Mutating a nanobody against ribosomal protein L7Ae

The starting design is a nanobody, a single antibody domain, set against ribosomal protein L7Ae from Lutispora thermophila. The structures and binding effects described here all come from computation, and none has been measured.

Target sequence: MLGMAYKAGQVVTGEDTTRNAIRKNRVKLLIIAEDASDNTKKRFINSSVYYNVPYVICLTKIEMSRSLGQKIRSVAGIIDEGIAKYLMNLVENCV

Starting nanobody: EVQLVESGGGLVQPGGSLRLSCAASGRPVSTLLVGWFRQAPGQEREFVALIWSTDGSTDYSDSAKGRFTISRDNAKNTVYLQMNSLKPEDTGVYFCAAWDERSLLKRYWGQGTQVTVSS

The predicted pose of the binder on its target:
């Protein structure tokens, strides 16, 4: 699901890119890796709260990179509202 | 289940001070992210201050920095917002919210307390 959404341009990754997308109200769900540094978690949680974007802490960096077919990433921003809602209902794996 | 009850709002002159309280029940506030938000008439609710569950560190909006202080009393299961040097722009309904650090998908909200800054 996540990898196909990325190829369709419905997911952004990378700290700078994702932060900019959050500021522009493009991100509908923010995923923060479970093993991201405390500094990264605090930074993105603050942005999430500041810009009123829902977030979940879910997936390791390795799991995220496999899902996206990309380099190791600490965060992913879901752009598409439909995909974001679907993922929010599925976050039972991230409990 | 978490329940939050705000108190301490009121009418105050510019330059004055108020202390808001957010009394929590259901879970210890030390296990939650707790924040204060405010809403002026006709505006969206905006972030004011946040206290972190793990280390008790704090973060503030640009408008709150240097004037407001968020703090936590674990024994009373209560979070406070000390507001100093109040300005008319600070007028609004102040809400506390609490959520598990792992997800912002479910936030618990209080009912809000009115703060009015006017001469």
């Amino acid at each position: 699901m996540l990898g196909m959404a990325y190829k369709a341009g419905q997911v952004v990754t990378g700290e700078d890119t994702t932060r900019n997308a959050i500021r522009k109200n493009r991100v509908k769900l923010l995923i923060i890796a479970e093993d991201a540094s405390d500094n990264t978690k605090k930074r993105f949680i603050n942005s999430s709260v500041y810009y009123n974007v829902p977030y979940v802490i879910c997936l390791t960096k390795i799991e995220m990179s496999r899902s996206l077919g990309q380099k190791i990433r600490s965060v992913a921003g879901i752009i598409d509202e439909g995909i974001a809602k679907y993922l929010m209902n599925l976050v039972e794996n991230c409990v | 289940e978490v329940q939050l009850v705000e108190s301490g709002g009121g009418l105050v002159q510019p330059g004055g001070s108020l202390r808001l309280s957010c009394a929590a029940s259901g879970r210890p506030v030390s296990t939650l992210l707790v924040g204060w938000f405010r809403q002026a008439p006709g505006q969206e609710r905006e972030f004011v201050a946040l206290i972190w569950s793990t280390d008790g560190s704090t973060d503030y909006s640009d408008s709150a920095k240097g004037r407001f202080t968020i703090s936590r009393d674990n024994a009373k299961n209560t979070v406070y917002l000390q507001m100093n040097s109040l300005k008319p722009e600070d007028t609004g309904v102040y809400f506390c919210a609490a959520w598990d650090e792992r997800s912002l998908l479910k936030r618990y909200w209080g009912q809000g307390t009115q703060v009015t800054v006017s001469s």

Residues are numbered sequentially along each chain, not by an antibody scheme. The nanobody sits across a target helix and a neighbouring strand. Its framework residues Phe37 and Phe47 rest on Val49 of the helix, and Phe47 also meets target Tyr50. From the CDR2 loop, Trp52, Asp55, Ser57 and Asp59 face the same helix around Lys42, Ile45 and Asn46. The CDR3 loop runs along the strand, making backbone hydrogen bonds with target Tyr55 and Ile57.

Each round mutates the template, meaning the best design so far, and compares the variant with it.

We begin with S103D in CDR3, where the serine only grazes target Tyr55 and Val56. The predicted effect on binding is a large loss, and the template is unchanged. The variant has no reliable pose, so its contacts cannot be read. Plausibly, a charge is costly to bury beside this nonpolar stretch of strand.

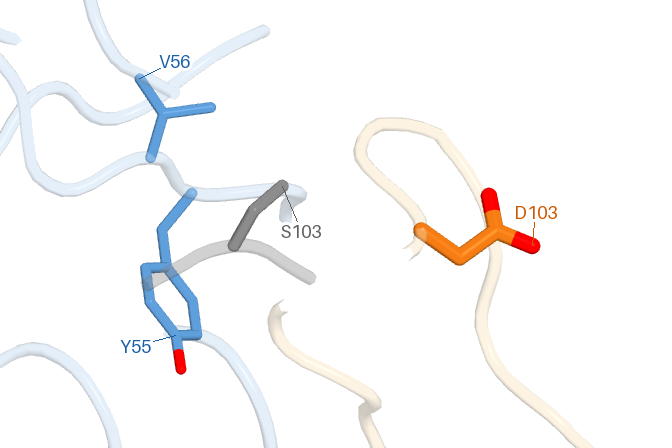
S103D laid onto the earlier design's pose near target Tyr55 and Val56, with the old side chain gray, the new one orange and target residues blue. Dashes in these pictures mark polar contacts in a single prediction; the description keeps to bonds found in a majority of the models.

W52T replaces the CDR2 tryptophan that lies against Lys42 and Ile45 of the target helix. The variant is predicted to bind far less strongly and is dropped. It cannot be placed on the target with confidence. Threonine is probably too small to cover the isoleucine and the hydrocarbon stem of the lysine.

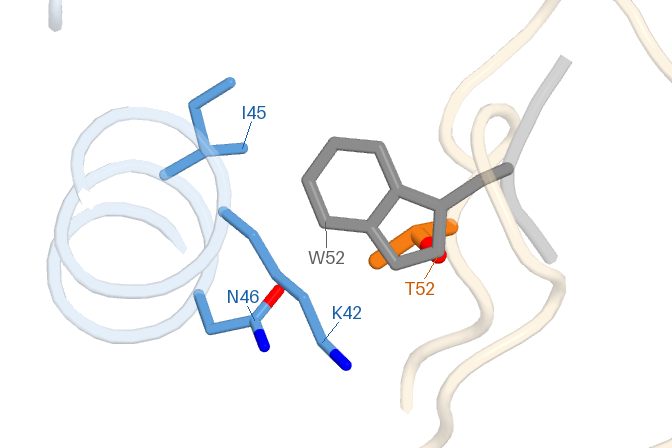
W52T with target Lys42, Ile45 and Asn46.

L104M changes a CDR3 leucine that touches target Pro54 and Tyr55 and pairs its backbone with that of Tyr55. Carrying L104M, the nanobody is expected to bind better, and this becomes the template. Methionine keeps those contacts and adds target Val49 and Val53. Its longer, unbranched chain seems able to reach between strand and helix.

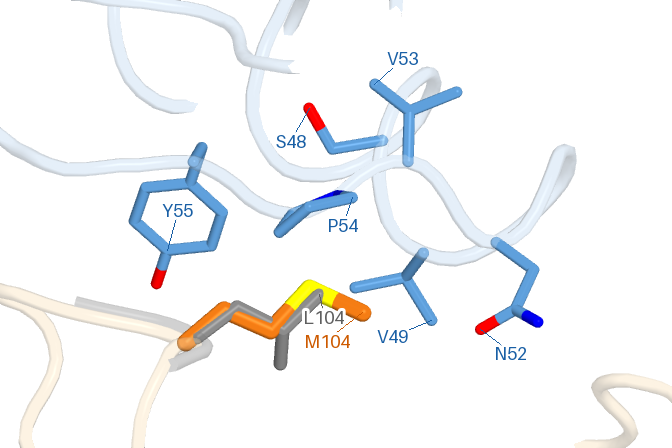
L104M with target Ser48, Val49 and Asn52 through Tyr55.

R107A removes a CDR3 arginine that hydrogen bonds to Asn52 in a target loop. Modelled binding falls, so the arginine stays. Alanine makes no lasting contact, and the nanobody's Met104 loses target Val53, although its Trp99 and Leu105 gain packing on target Tyr55 and Pro54, respectively. The likely cost is the lost hydrogen bond, which a methyl group cannot replace.

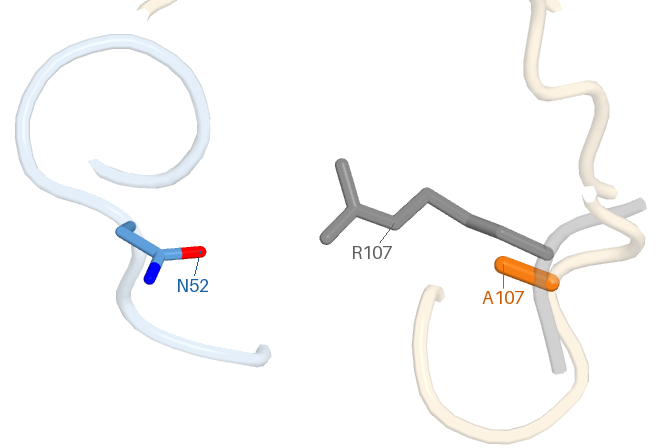
R107A with target Asn52.

D100H alters a CDR3 aspartate that only brushes target Tyr55. The variant is predicted to bind about as strongly as the template and is not adopted. Histidine makes just as little contact, which suggests that this side chain contributes little to the interface.

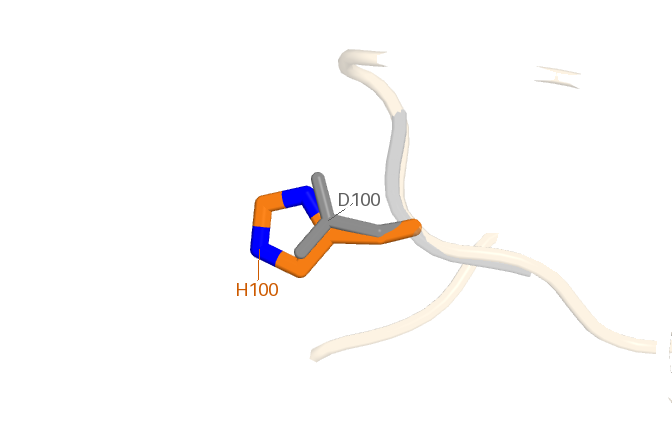
D100H, with no target residue near enough to be drawn.

D55N takes the charge off a CDR2 aspartate that forms a salt bridge with target Lys42. With this mutation, the nanobody is expected to bind much like the template, which is retained. Asparagine hardly reaches the lysine, and the nanobody's Met104 loses target Val53. The salt bridge appears dispensable, perhaps because water competes well for charges at a protein surface.

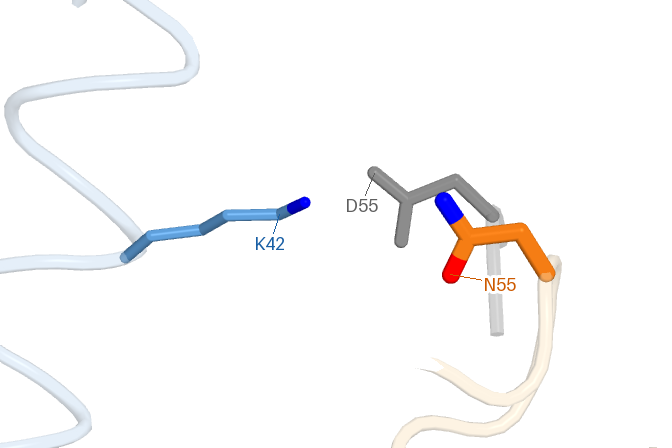
D55N with target Lys42.

R102L replaces a CDR3 arginine whose backbone pairs with target Ile57. In the current template it also forms a salt bridge with target Glu34 and a hydrogen bond to the backbone of target Cys94. Predicted binding is reduced, and the mutation is set aside. Leucine keeps the backbone pairing and leans on Ile57, while the nanobody's Met104 again loses target Val53. The added nonpolar contact apparently does not repay the loss of arginine's polar ones.

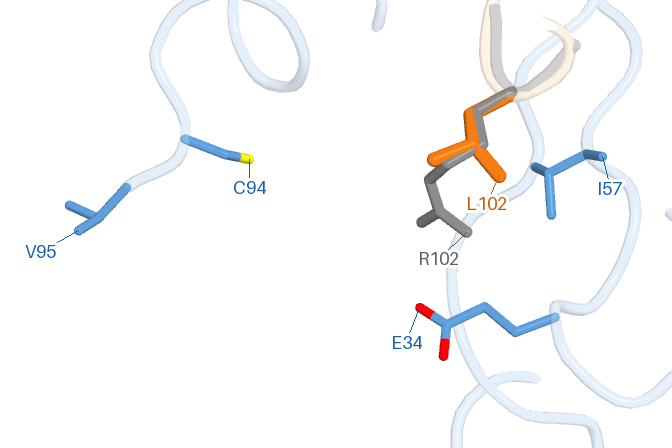
R102L with target Glu34, Ile57, Cys94 and Val95.

L50K changes a CDR2 leucine that scarcely contacts target Asn46. The variant is predicted to bind more strongly and becomes the template, now carrying L50K and L104M. Lysine hydrogen bonds to Asn46 and lies against target Val49. Elsewhere in the nanobody, Asp59 gives up its hydrogen bond to Asn46, Arg102 trades the Glu34 salt bridge for packing on Ile57, and Met104 loses Val53. Lysine probably suits this spot because it offers a nonpolar stem to the valine and a polar tip to the asparagine.

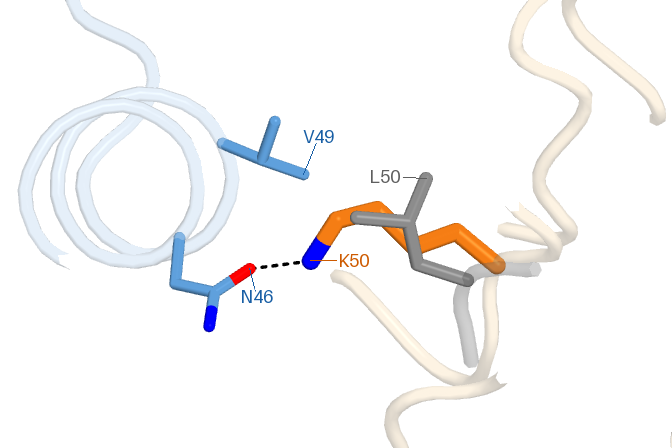
L50K with target Asn46 and Val49.

S57E replaces a CDR2 serine that hydrogen bonds to target Lys42. Carrying S57E, the nanobody is expected to bind like the template, so serine remains. Glutamate does form a salt bridge with the lysine. Together with D55N, this suggests that charge pairing at Lys42 counts for little.

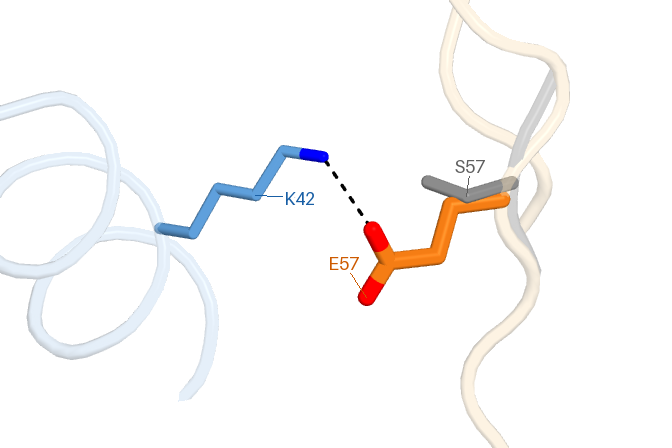
S57E with target Lys42.

D100H now returns on the template containing Lys50, where the aspartate still only skims target Tyr55. Computed binding is comparable to the template's, and the mutation is left out. Histidine again makes almost no contact. The nanobody's Arg102 regains target Glu34 and Cys94 while its Leu105 loses target Val56, showing that modelled contacts can shift with little overall effect.

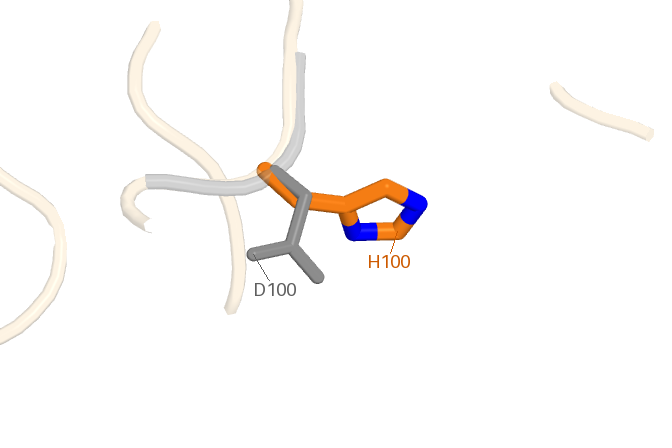
D100H on the Lys50 template, with no target residue close enough to be drawn.

S103V revisits the CDR3 serine that lightly touches target Tyr55 and Val56. The variant is predicted to bind less strongly and is discarded. Valine gains contact with Val56, but the nanobody's Phe47 loses target Tyr50. Since aspartate also fared poorly, charge cannot be the whole explanation. The position may need a small residue that lets the loop lie properly along the strand.

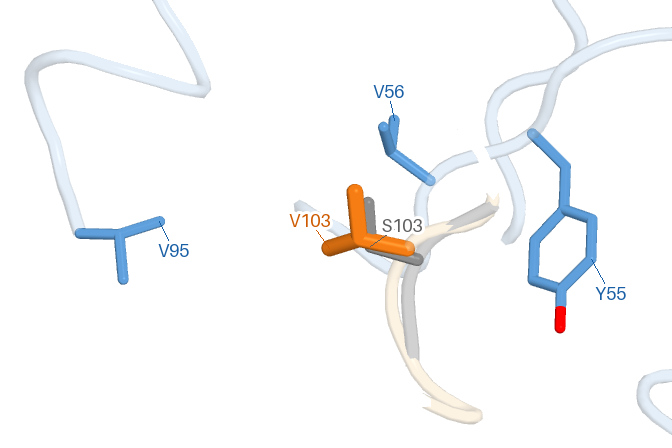
S103V with target Tyr55, Val56 and Val95.

R102Y changes the CDR3 arginine that, in this template, rests on target Ile57 and pairs with its backbone. With tyrosine there, the nanobody is expected to bind far worse, so arginine stays. Tyrosine keeps both interactions, and the nanobody's Met104 gains target Pro54, so the contacts do not explain the loss. Like leucine, however, tyrosine lacks a flexible, positive side chain to offer nearby target Glu34.

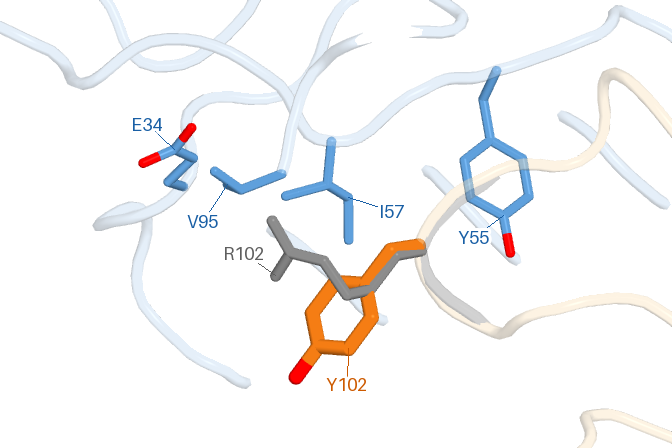
R102Y with target Glu34, Tyr55, Ile57 and Val95.

L105F enlarges a CDR3 leucine that sits against Val56 of the target strand and Met88 of the target's C-terminal helix. The predicted effect is weaker binding, and the template is kept. Phenylalanine holds both contacts and adds target Leu29 and Val91, while the nanobody's Met104 gains target Pro54. More contact need not mean a better fit, and the rigid ring may crowd this patch.

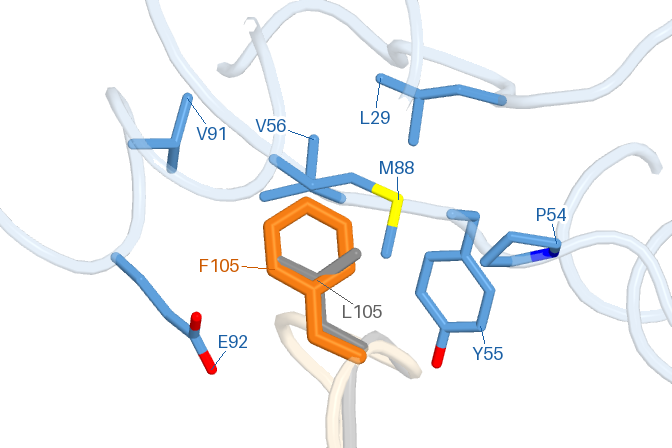
L105F with target residues including Leu29, Val56, Met88 and Val91.

M104I replaces the CDR3 methionine, which now touches target Val49 and Tyr55 and pairs with the Tyr55 backbone. The variant is predicted to bind far less strongly and is not kept. Isoleucine retains Tyr55 and the backbone bond and touches Pro54, but misses Val49. The nanobody's Arg107 loses its bond to Asn52, Arg102 exchanges packing on Ile57 for the Glu34 salt bridge, and Asp59 regains its bond to Asn46. Both leucine and isoleucine fall short of Val49, so reach probably matters, and branching next to the backbone may also disturb the loop.

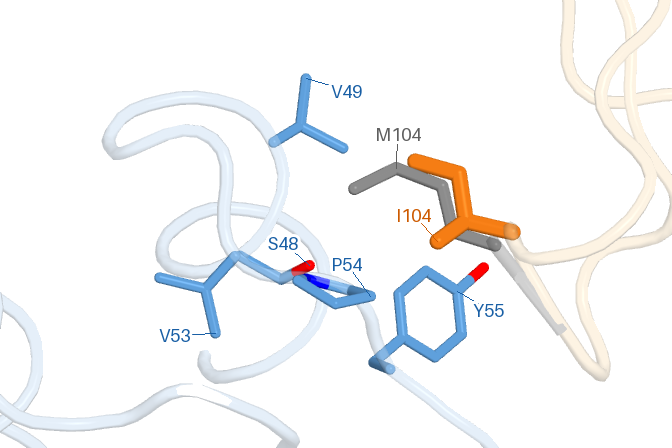
M104I with target Ser48, Val49, Val53, Pro54 and Tyr55.

W99V shrinks a CDR3 tryptophan that covers target Val49 and hydrogen bonds to target Tyr55. Carrying W99V, the nanobody is expected to bind far worse, and tryptophan is retained. No trustworthy pose emerges. Valine has neither the broad ring nor a side-chain hydrogen bond donor, so it probably cannot span helix and strand.

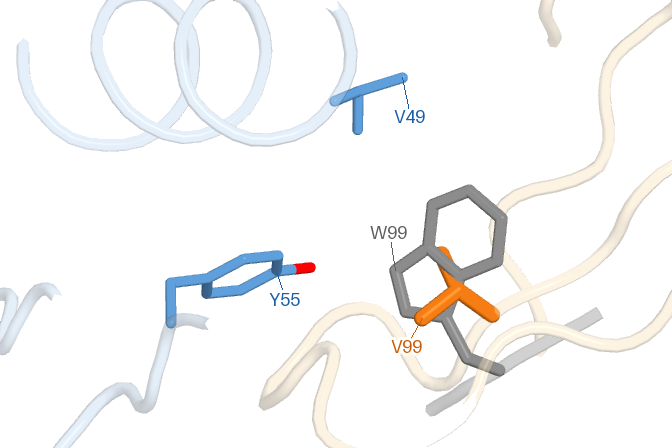
W99V with target Val49 and Tyr55.

W52F returns to the CDR2 tryptophan lying on target Lys42 and Ile45. Predicted binding improves, and the variant becomes the template. Phenylalanine touches the same residues. Elsewhere the nanobody gains packing of Asp59 on Asn46 and of Met104 on Pro54, and the salt bridge from Arg102 to Glu34 returns. Set beside W52T, this suggests that an aromatic face is needed, and that the smaller ring may let the loops settle more closely.

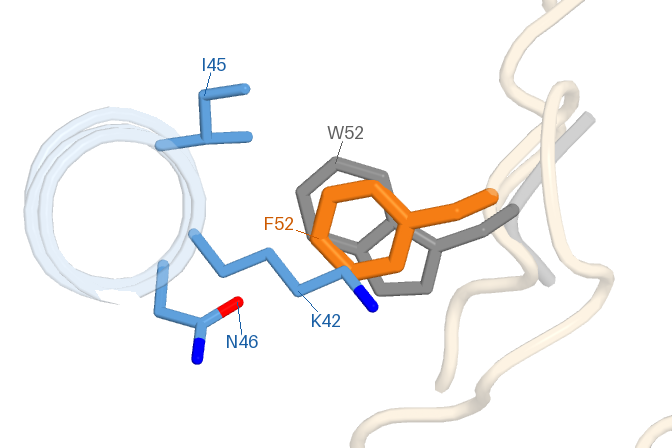
W52F with target Lys42, Ile45 and Asn46.

The best design overall carries L50K, W52F and L104M. It is predicted to bind far better than the starting nanobody, and its interface is modelled with confidence.

Final nanobody: EVQLVESGGGLVQPGGSLRLSCAASGRPVSTLLVGWFRQAPGQEREFVAKIFSTDGSTDYSDSAKGRFTISRDNAKNTVYLQMNSLKPEDTGVYFCAAWDERSMLKRYWGQGTQVTVSS

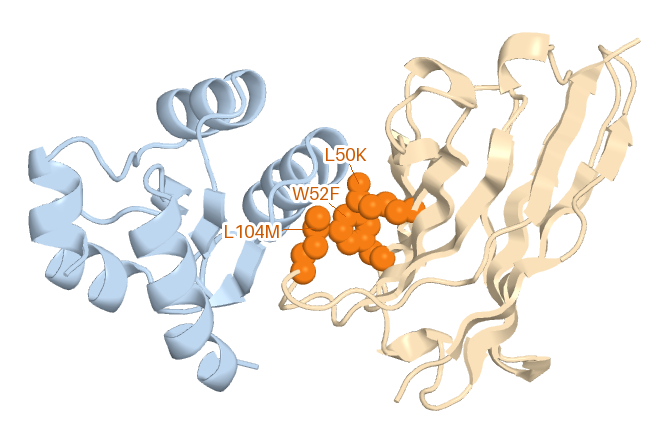
The final complex, with the target pale blue, the nanobody pale orange and the side chains that differ from the start shown as orange spheres.

The predictions favor a binder that grips the target's helix and strand together. On the helix, target Val49 is the hub, surrounded by the nanobody's Phe37, Phe47, Lys50, Trp99 and Met104. The favored side chains are tryptophan at 99, a long, unbranched, nonpolar one at 104, and lysine at 50, which also bonds to target Asn46. Position 52 does best with a compact aromatic ring over target Lys42 and Ile45.

Along the strand, the preferred designs keep CDR3's backbone bonds to target Tyr55 and Ile57, a small serine at 103, and leucine at 105 against target Val56 and Met88. Arginine is favored at 102, near target Glu34, and at 107, facing target Asn52. Nanobody positions 55, 57 and 100 tolerate the substitutions tried, with no predicted gain. The changes to avoid are small residues at 52 or 99, isoleucine at 104, aspartate or valine at 103, phenylalanine at 105, and uncharged replacements for either arginine.